Interviewer: The surface this antibody Fv covers is a histidine-bearing loop, flanked by strands and helices, on the dinitrogenase iron-molybdenum cofactor protein from Clostridiales bacterium.

The target is: MIIAVASMKDQVAQHFGHCESFLLYNTDNSQTKNIPNPGHKPGFLPNFLGDQGVEVIIAGGMGVAAIEIFNSRNIQVITGAQGSALEAALAFSRGELDSTGAACEEHGH

The starting design is: VH: EVKLVESGGGLVAPGGSLKLSCAASGFDFEYFSMSWVRQTPEKRLEWVAYINHNGNEKYYPDTVKGRFTISRDNAKNTLYLQMSSLKSEDTAIYYCIRHLFRDTYWGQGTTLTVSS VL: DVLMTQTPLSLPVSLGDQASISCRSSQTLLDYYGDIYLEWYLQKPGQSPKLLIYRASNRGSGVPDRFSGSGSGTDFTLKISRVEAEDLGVYYCFQSMEDPETFGGGTKLEIK

Co-folded model of the target and the binder:
């Protein structure tokens, strides 16, 4: 499973689209990589992350329309995350981070 | 250090063809959308081709559509522009562009002259 | 296509002056996230263009704080608080909101 965290200086970014980079964490081999935010035009980022094999996106916040795009690609969205970007990815992989993604899906349904 | 080095420019007769290359280094080429932008002798800038990170989306303005083809080889970190049916108005400096949210980078350019 | 209109086309200044360059787009560059897809570039003589401002108001890496961008929607301004010799060249605005991506016609900043 590949988990992406929108990151600002190693911390979870408070706005998905304004992050400095995406931290990708692969739960199969525990490897990480940082990808500088390649978004330069509207709608680019969800398709880009899907093409990287991302199944989960973690951020502090994300707009409803972006959440709908991610959900349409079967990418789970977790909002309301804070603190270390790596720790957020690890917490999710251990089943310890779940509340805000569920809230966003409830609003979107 | 990020580098984009264009090559393949030259003098071509009207109706001719030419292929430009852009060698990329200093970053993970496969993550980034790329473009070609040209600067006319009058110093006007015109975007002429776009390709996304994996090459499955390509866009062109009407002025070059059907004559220009952008492509990329992510294994060789190289961007291409195949140009055909060249016209005098295609005379320009052609720049290779890496798109990034906070730091879009331009190469130094290669010159195409289309003249009898 | 989004038309990008820059004024003035030429801006003669003395060193130390304030300078102001305008860019107007034919349609909004604001997306639903609140992001503005407007950039400013400077092309110094003999060089390729380099990023000055992204998202209408954010300075690129290494750009001095005498440069500032403002505006929203369709009307944008680049200001230079105290022009220095290294600031001379041609300034372009650029939009990436809609394909085809388009540039303004340029503003040449030059000495009186």
């Amino acid at each position: 499973m590949i988990i992406a965290v929108a990151s600002m200086k190693d911390q979870v970014a408070q706005h998905f689209g304004h992050c400095e980079s995406f931290l990708l964490y692969n739960t199969d081999n525990s490897q990480t990589k940082n990808i500088p935010n390649p978004g330069h035009k509207p709608g680019f980022l969800p398709n880009f992350l899907g093409d990287q094999g991302v199944e989960v996106i973690i951020a502090g916040g994300m707009g409803v329309a972006a959440i709908e795009i991610f959900n349409s690609r079967n990418i789970q969205v977790i909002t309301g995350a804070q603190g270390s970007a790596l720790e957020a990815a690890l917490a999710f992989s251990r089943g310890e981070l779940d509340s805000t993604g569920a809230a966003c899906e409830e609003h979107g349904h | 250090e990020v580098k984009l080095v264009e090559s393949g420019g030259g003098l071509v007769a009207p109706g001719g063809s030419l292929k430009l290359s852009c060698a990329a280094s200093g970053f993970d080429f496969e993550y980034f959308s790329m473009s070609w932008v040209r600067q006319t002798p009058e110093k006007r800038l015109e975007w002429v081709a776009y390709i996304n990170h994996n090459g499955n989306e390509k866009y062109y303005p009407d002025t070059v559509k059907g004559r220009f083809t952008i492509s990329r080889d992510n294994a060789k970190n190289t961007l291409y522009l195949q140009m055909s049916s060249l016209k005098s108005e295609d005379t320009a400096i052609y720049y290779c562009i890496r798109h990034l949210f906070r730091d879009t980078y331009w190469g130094q350019g290669t010159t195409l002259t289309v003249s009898s | 296509d989004v038309l990008m209109t820059q004024t003035p086309l030429s801006l003669p200044v003395s060193l130390g002056d304030q300078a102001s360059i305008s860019c107007r787009s034919s349609q909004t560059l604001l997306d639903y996230y609140g992001d503005i897809y407007l950039e400013w570039y400077l092309q110094k003589p003999g060089q390729s263009p380099k990023l000055l401002i992204y998202r209408a108001s954010n300075r690129g890496s290494g750009v001095p704080d005498r440069f500032s961008g403002s505006g929203s929607g369709t009307d944008f301004t680049l200001k230079i608080s105290r022009v220095e010799a290294e600031d001379l060249g041609v300034y372009y605005c650029f939009q990436s909101m809609e394909d085809p991506e388009t540039f303004g016609g340029g503003t040449k900043l030059e000495i009186k």

How should I read the comparisons?

Designer: All structures and outcomes are computed, with no experimental confirmation. Each mutant is built on the baseline, the best design so far, and compared with it. Binder residues carry HC or LC for the heavy or light chain, and unprefixed residues are the target's. Numbering is sequential along each chain.

Interviewer: HC F32 rests against P36 and P38. Does HC F32L make the binder stick better?

Designer: No, predicted binding stays roughly where it is. Leucine keeps P38 and loses P36, which suggests a smaller hydrophobic side chain is enough here. The baseline is unchanged.

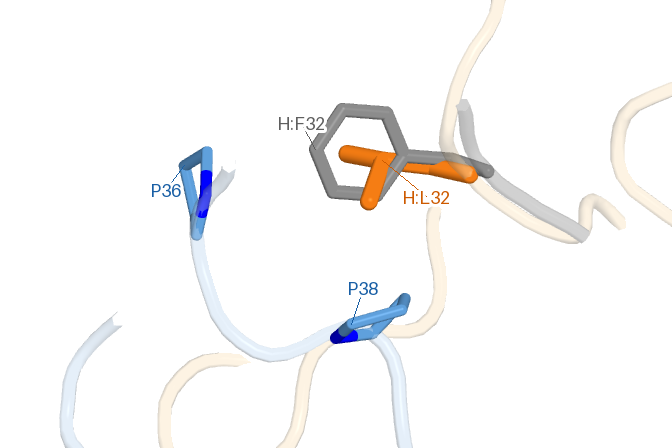
HC F32L is shown near P36 and P38, with the old side chain gray, the new one orange and target residues blue. Each close-up shows one of several predicted models, with close polar atoms joined by dashes; the text goes by what most predictions agree on, which may be fewer bonds.

Interviewer: HC H99 lies against H40 in that loop. Verdict on HC H99A?

Designer: Detrimental, by prediction. Alanine loses H40 and only grazes P38, while neighbouring contacts rearrange, with HC F32 and HC L100 both leaving P36. A methyl group is probably too little to support H40. Histidine stays.

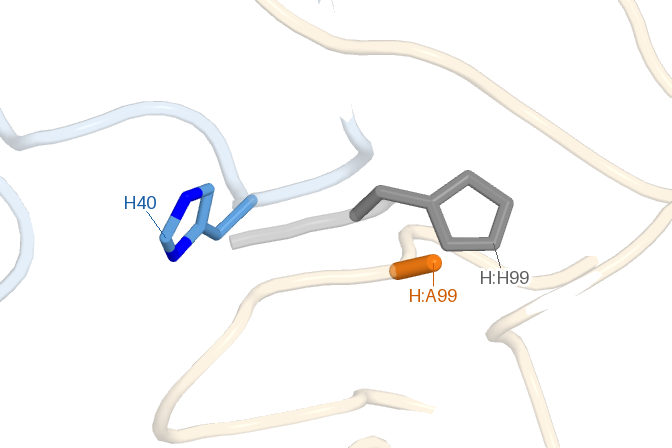
HC H99A is shown beside H40.

Interviewer: HC R102 forms a salt bridge with E20. Is binding preserved in HC R102E?

Designer: No, it's predicted to fall sharply, so the swap is dropped. There is no reliable bound arrangement to inspect, but a negative charge facing E20 plausibly causes repulsion.

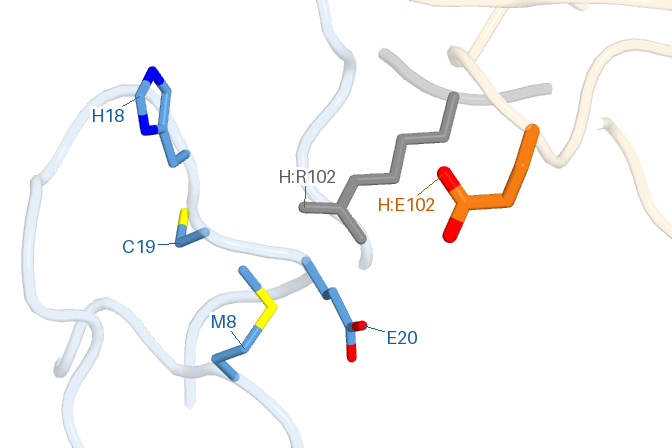
HC R102E is shown with M8, H18, C19 and E20.

Interviewer: LC Y33 touches A66. Does LC Y33D improve the grip?

Designer: Yes, it improves predicted binding and becomes the baseline. Aspartate sits against G63 and A65 and hydrogen-bonds to the backbone of V64, A65 and A66. These three begin a helix, where exposed amide groups suit a carboxylate, so helix capping is the likely benefit. LC Y32 also gains contact with V64, though HC R102 loses its salt bridge to E20.

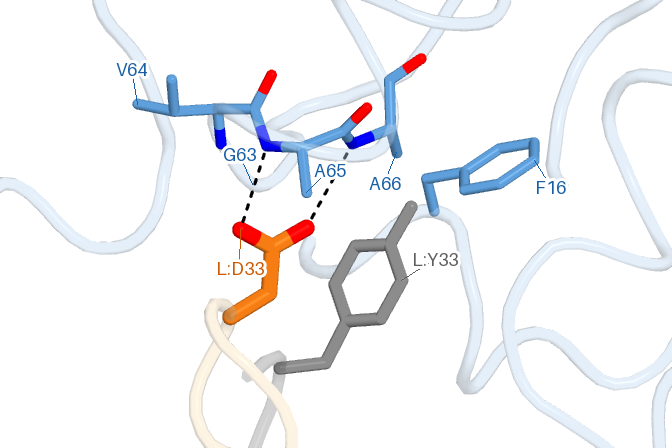
LC Y33D is shown with G63, V64, A65 and A66.

Interviewer: LC Y37 lies along H40, K41 and P42. Verdict on LC Y37L?

Designer: Strongly detrimental in the prediction, with no dependable placement of the binder. Leucine probably cannot cover that stretch of loop as a broad, flat ring does. Tyrosine stays.

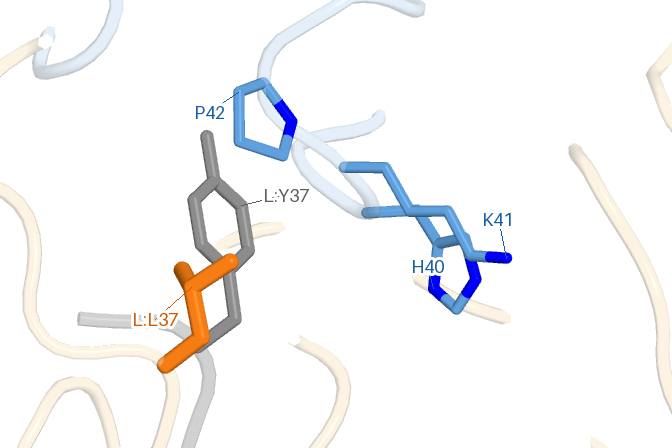
LC Y37L is shown with H40, K41 and P42.

Interviewer: LC D35 touches and hydrogen-bonds to H18, which LC R55 just brushes. Is binding preserved in LC D35Y + LC R55Y?

Designer: No, modelled binding is greatly reduced, and neither swap is kept. The complex is too uncertain to read contacts from. Two bulky rings may crowd H18 and cost the aspartate's hydrogen bond, but their effects cannot be separated.

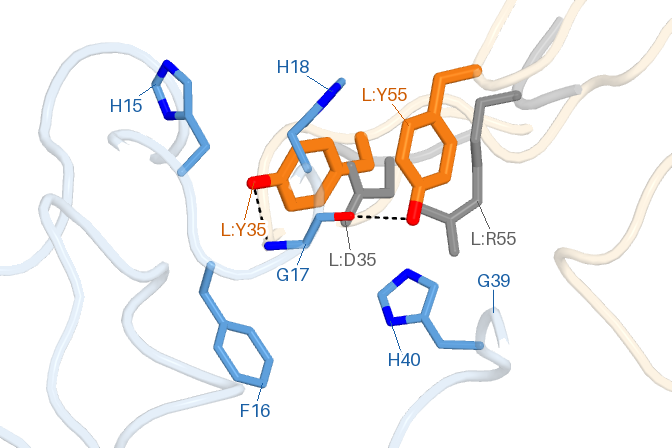
LC D35Y + LC R55Y is shown near G17, H18, G39 and H40.

Interviewer: HC L100 leans on P36. Does HC L100A make the binder stick better?

Designer: Yes, predicted binding improves, and this is the new baseline. Alanine only skims N37 through H40, while HC H53 picks up F44. The alanine's own contacts don't explain the gain, though less bulk may let the heavy chain settle more comfortably.

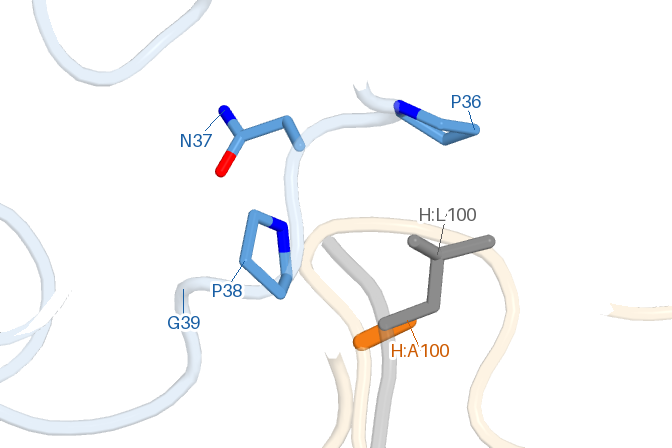
HC L100A is shown with P36, N37, P38 and G39.

Interviewer: HC R102 now hydrogen-bonds to the H18 backbone, and LC E101 lightly touches H40 and K41. Verdict on HC R102H + LC E101Y?

Designer: Neutral, as computed, so the baseline stands. The histidine grazes H18, C19 and E20, and the tyrosine remains at the fringe of H40 and K41. HC Y50 gains a hydrogen bond to H40, while LC D99 loses its salt bridge to K41. Arginine seems replaceable in this pairing, which fits charge being the trouble with HC R102E.

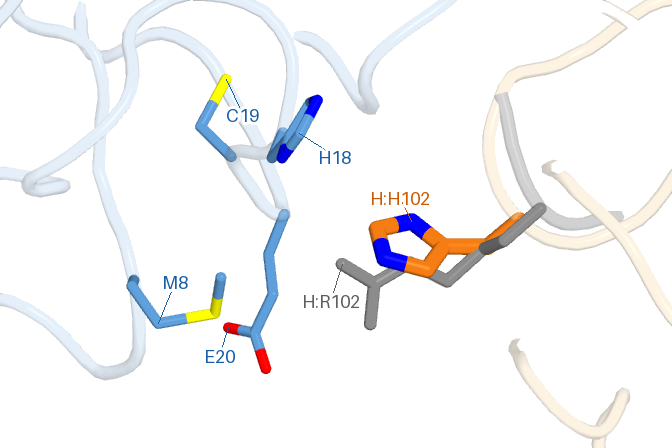
HC R102H is shown with M8, H18, C19 and E20.

Interviewer: HC Y31 nestles against I35 and F48. Is binding preserved in HC Y31I?

Designer: No, it's predicted to weaken. Isoleucine keeps F48 but trades I35 for P36. Hydrophobicity alone seems insufficient, perhaps because a short, branched side chain lacks the ring's reach. Tyrosine remains.

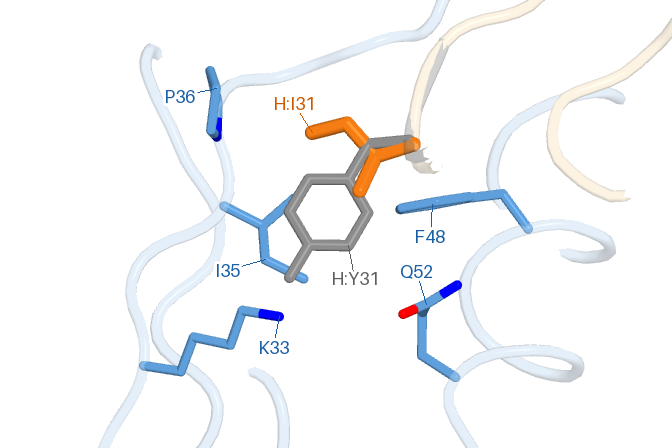
HC Y31I is shown with K33, I35, P36, F48 and Q52.

Interviewer: LC G34 has no consistent contact with the target. Does LC G34Y strengthen binding?

Designer: No, predicted binding hardly moves. Tyrosine reaches H107 near the target's C-terminus, a contact that may be too peripheral to matter. The baseline keeps glycine.

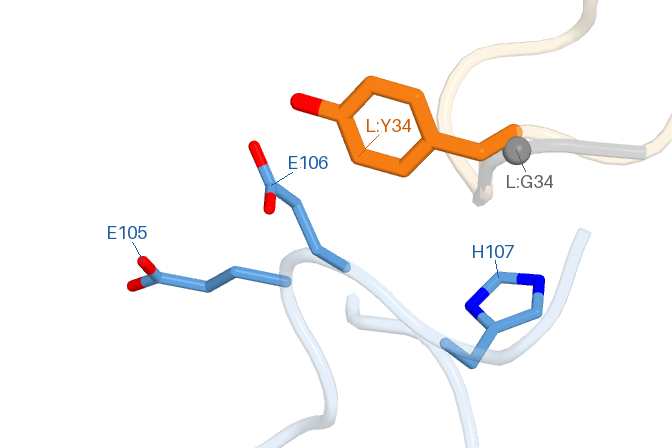
LC G34Y is shown with E105, E106 and H107.

Interviewer: LC D33 touches G63 and bonds to the backbone from V64 to A66. Verdict on LC D33Y?

Designer: Detrimental, as modelled. Tyrosine rests on A65 and A66 without those hydrogen bonds, and LC Y32 loses V64. This reversal supports the capping interpretation, and aspartate stays.

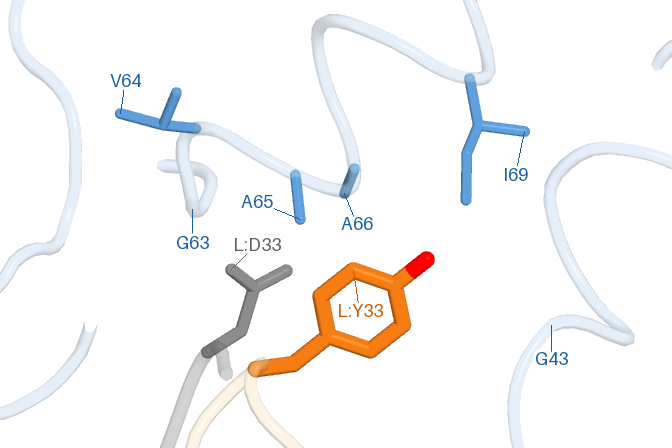
LC D33Y is shown with G63, V64, A65 and A66.

Interviewer: Back to HC Y31, against I35 and F48. Is binding preserved in HC Y31Q?

Designer: No, predicted binding is reduced, so the swap is left behind. Glutamine touches both residues, so the contacts alone don't explain the drop. Taken with isoleucine, it suggests this patch prefers an aromatic face.

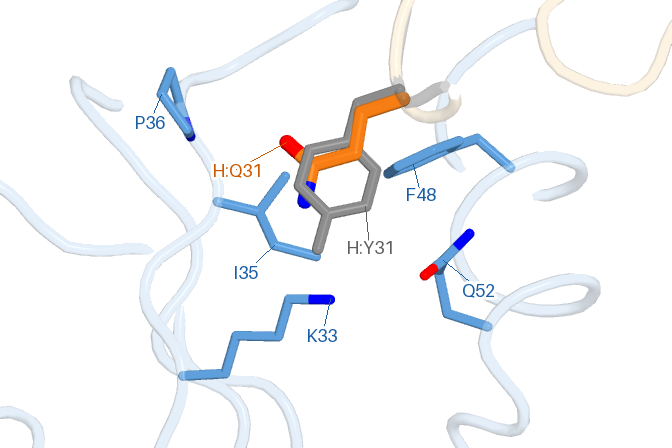
HC Y31Q is shown with K33, I35, P36, F48 and Q52.

Interviewer: HC H99 contacts H40, and LC Y32 covers V64 and A65. Does HC H99S + LC Y32H make the binder stick better?

Designer: No, computed binding is about level, and the baseline holds. Serine keeps the H40 contact that alanine loses, while the new histidine only brushes A65. Reaching H40 may matter more than having a ring there, although the serine is not tested alone.

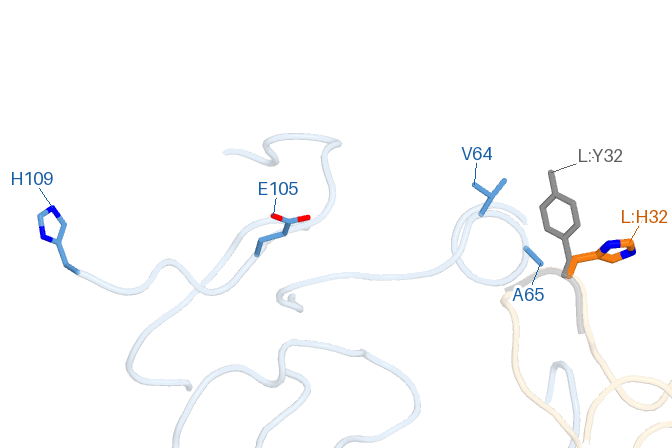
LC Y32H is shown with V64, A65, E105 and H109.

Interviewer: HC F101 touches H18 and N37, with backbone-to-backbone hydrogen bonds to N37 and G39. LC R55 grazes H18 and G39. Verdict on HC F101L + LC R55S?

Designer: Beneficial in the prediction, and both swaps join the baseline. Leucine keeps those contacts and backbone bonds, while serine makes no lasting contact. HC H99 gains a hydrogen bond to H40, LC F94 meets H40, and HC R102 settles against E20, though LC Y32 leaves V64 and A65. Smaller side chains may allow a closer fit around H40, but neither swap can take the credit alone.

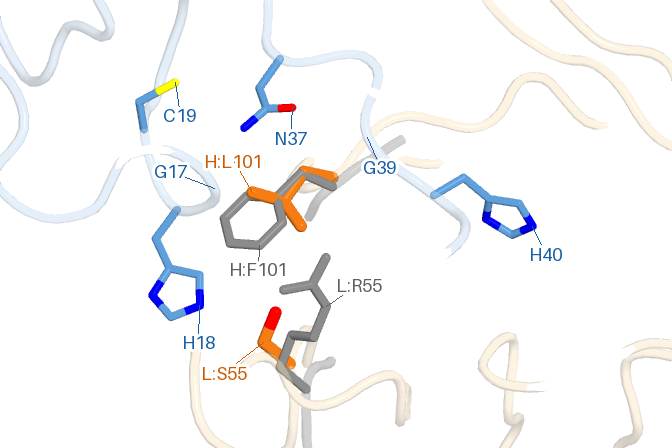
HC F101L + LC R55S is shown with H18, N37, G39 and H40.

Interviewer: HC S33 sits at the edge of H40 and F44, and LC D33 caps the helix at V64 to A66. Is binding preserved in HC S33W + LC D33Y?

Designer: No, it's predicted to be far weaker, and the pair is dropped. Tryptophan meets F44, while tyrosine gives up the cap, touches G43, A66 and I69, and makes a backbone hydrogen bond with H109. Despite some new contacts elsewhere, HC Y31 loses F48, HC F32 loses P38 and HC Y50 loses H40. LC D33Y is already unfavorable alone. The tryptophan may also displace the heavy chain, but its share is unknown.

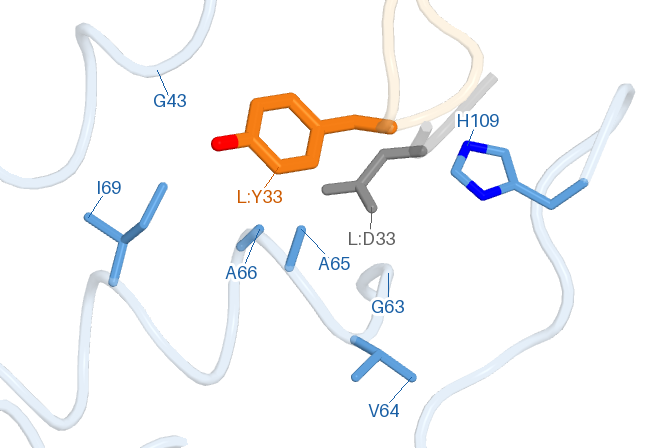
LC D33Y is shown with G43, G63 through A66, I69 and H109.

Interviewer: HC Y50 lies against H40 and K41. Does HC Y50R improve binding?

Designer: No, predicted binding is much the same, so tyrosine stays. Arginine touches K41, bringing like charges close. LC S96 gains a backbone hydrogen bond with K41, and LC E101 loses its packing against H40. These changes may offset one another.

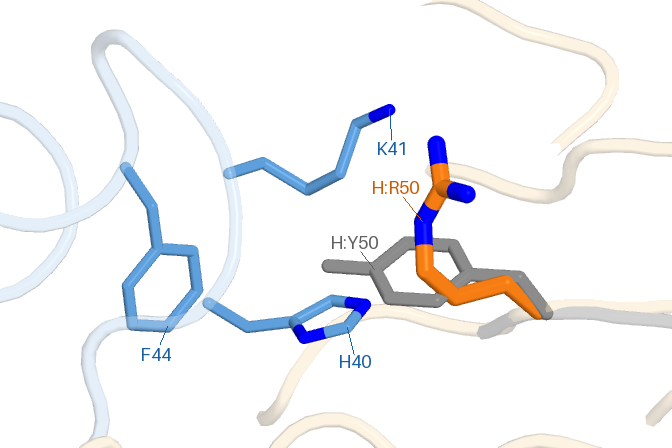
HC Y50R is shown with H40, K41 and F44.

Interviewer: HC Y31 now hydrogen-bonds to K33 and touches I35, F48 and Q52, while HC N54 hydrogen-bonds to D51. Verdict on HC Y31R + HC N54R?

Designer: Strongly detrimental, by prediction, and neither is kept. HC R54 forms a salt bridge with D51. HC R31 retains I35 and F48 but puts a positive charge beside K33. Repulsion and the missing ring could outweigh the new bridge, though neither swap is isolated.

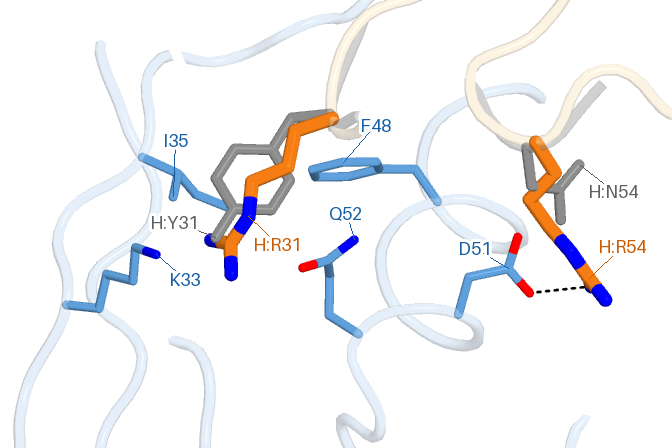
HC Y31R + HC N54R is shown with K33, I35, F48, D51 and Q52.

Interviewer: Which design ranks best overall?

Designer: The one carrying HC L100A + HC F101L + LC Y33D + LC R55S. Its predicted binding is far better than the start's, and its interface is modelled with confidence.

Its sequence is: VH: EVKLVESGGGLVAPGGSLKLSCAASGFDFEYFSMSWVRQTPEKRLEWVAYINHNGNEKYYPDTVKGRFTISRDNAKNTLYLQMSSLKSEDTAIYYCIRHALRDTYWGQGTTLTVSS VL: DVLMTQTPLSLPVSLGDQASISCRSSQTLLDYDGDIYLEWYLQKPGQSPKLLIYSASNRGSGVPDRFSGSGSGTDFTLKISRVEAEDLGVYYCFQSMEDPETFGGGTKLEIK

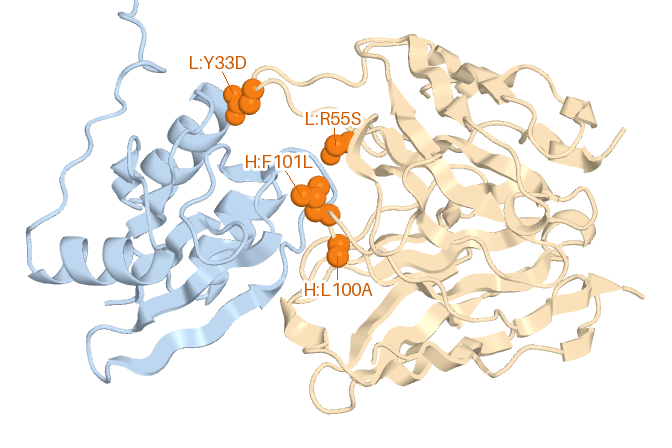
The whole final complex is shown with the target pale blue, the binder pale orange and side chains that differ from the start as orange spheres.

Interviewer: What does this target want from a binder?

Designer: The predictions favor aspartate at LC 33 to cap the helix beginning at V64, tyrosine at LC 37 along H40 to P42, and tyrosine at HC 31 over I35 and F48. At the central loop, they favor a side chain at HC 99 that reaches H40 and a small one at HC 100. HC 101 bonds to N37 and G39 through its backbone, with leucine favored there when paired with serine at LC 55.

Polar contacts complete the modelled interface: LC D35 with H18, LC D99 and LC E101 with K41, and HC H53 and HC N54 with D51, though none is tested alone. There is some latitude at HC 32, HC 50 and LC 34. The predictions disfavor an acid at HC 102 facing E20, losing the helix cap, or removing the ring at HC 31 or LC 37. As pairs, they also disfavor tyrosines at LC 35 and LC 55 beside H18, and arginines at HC 31 and HC 54.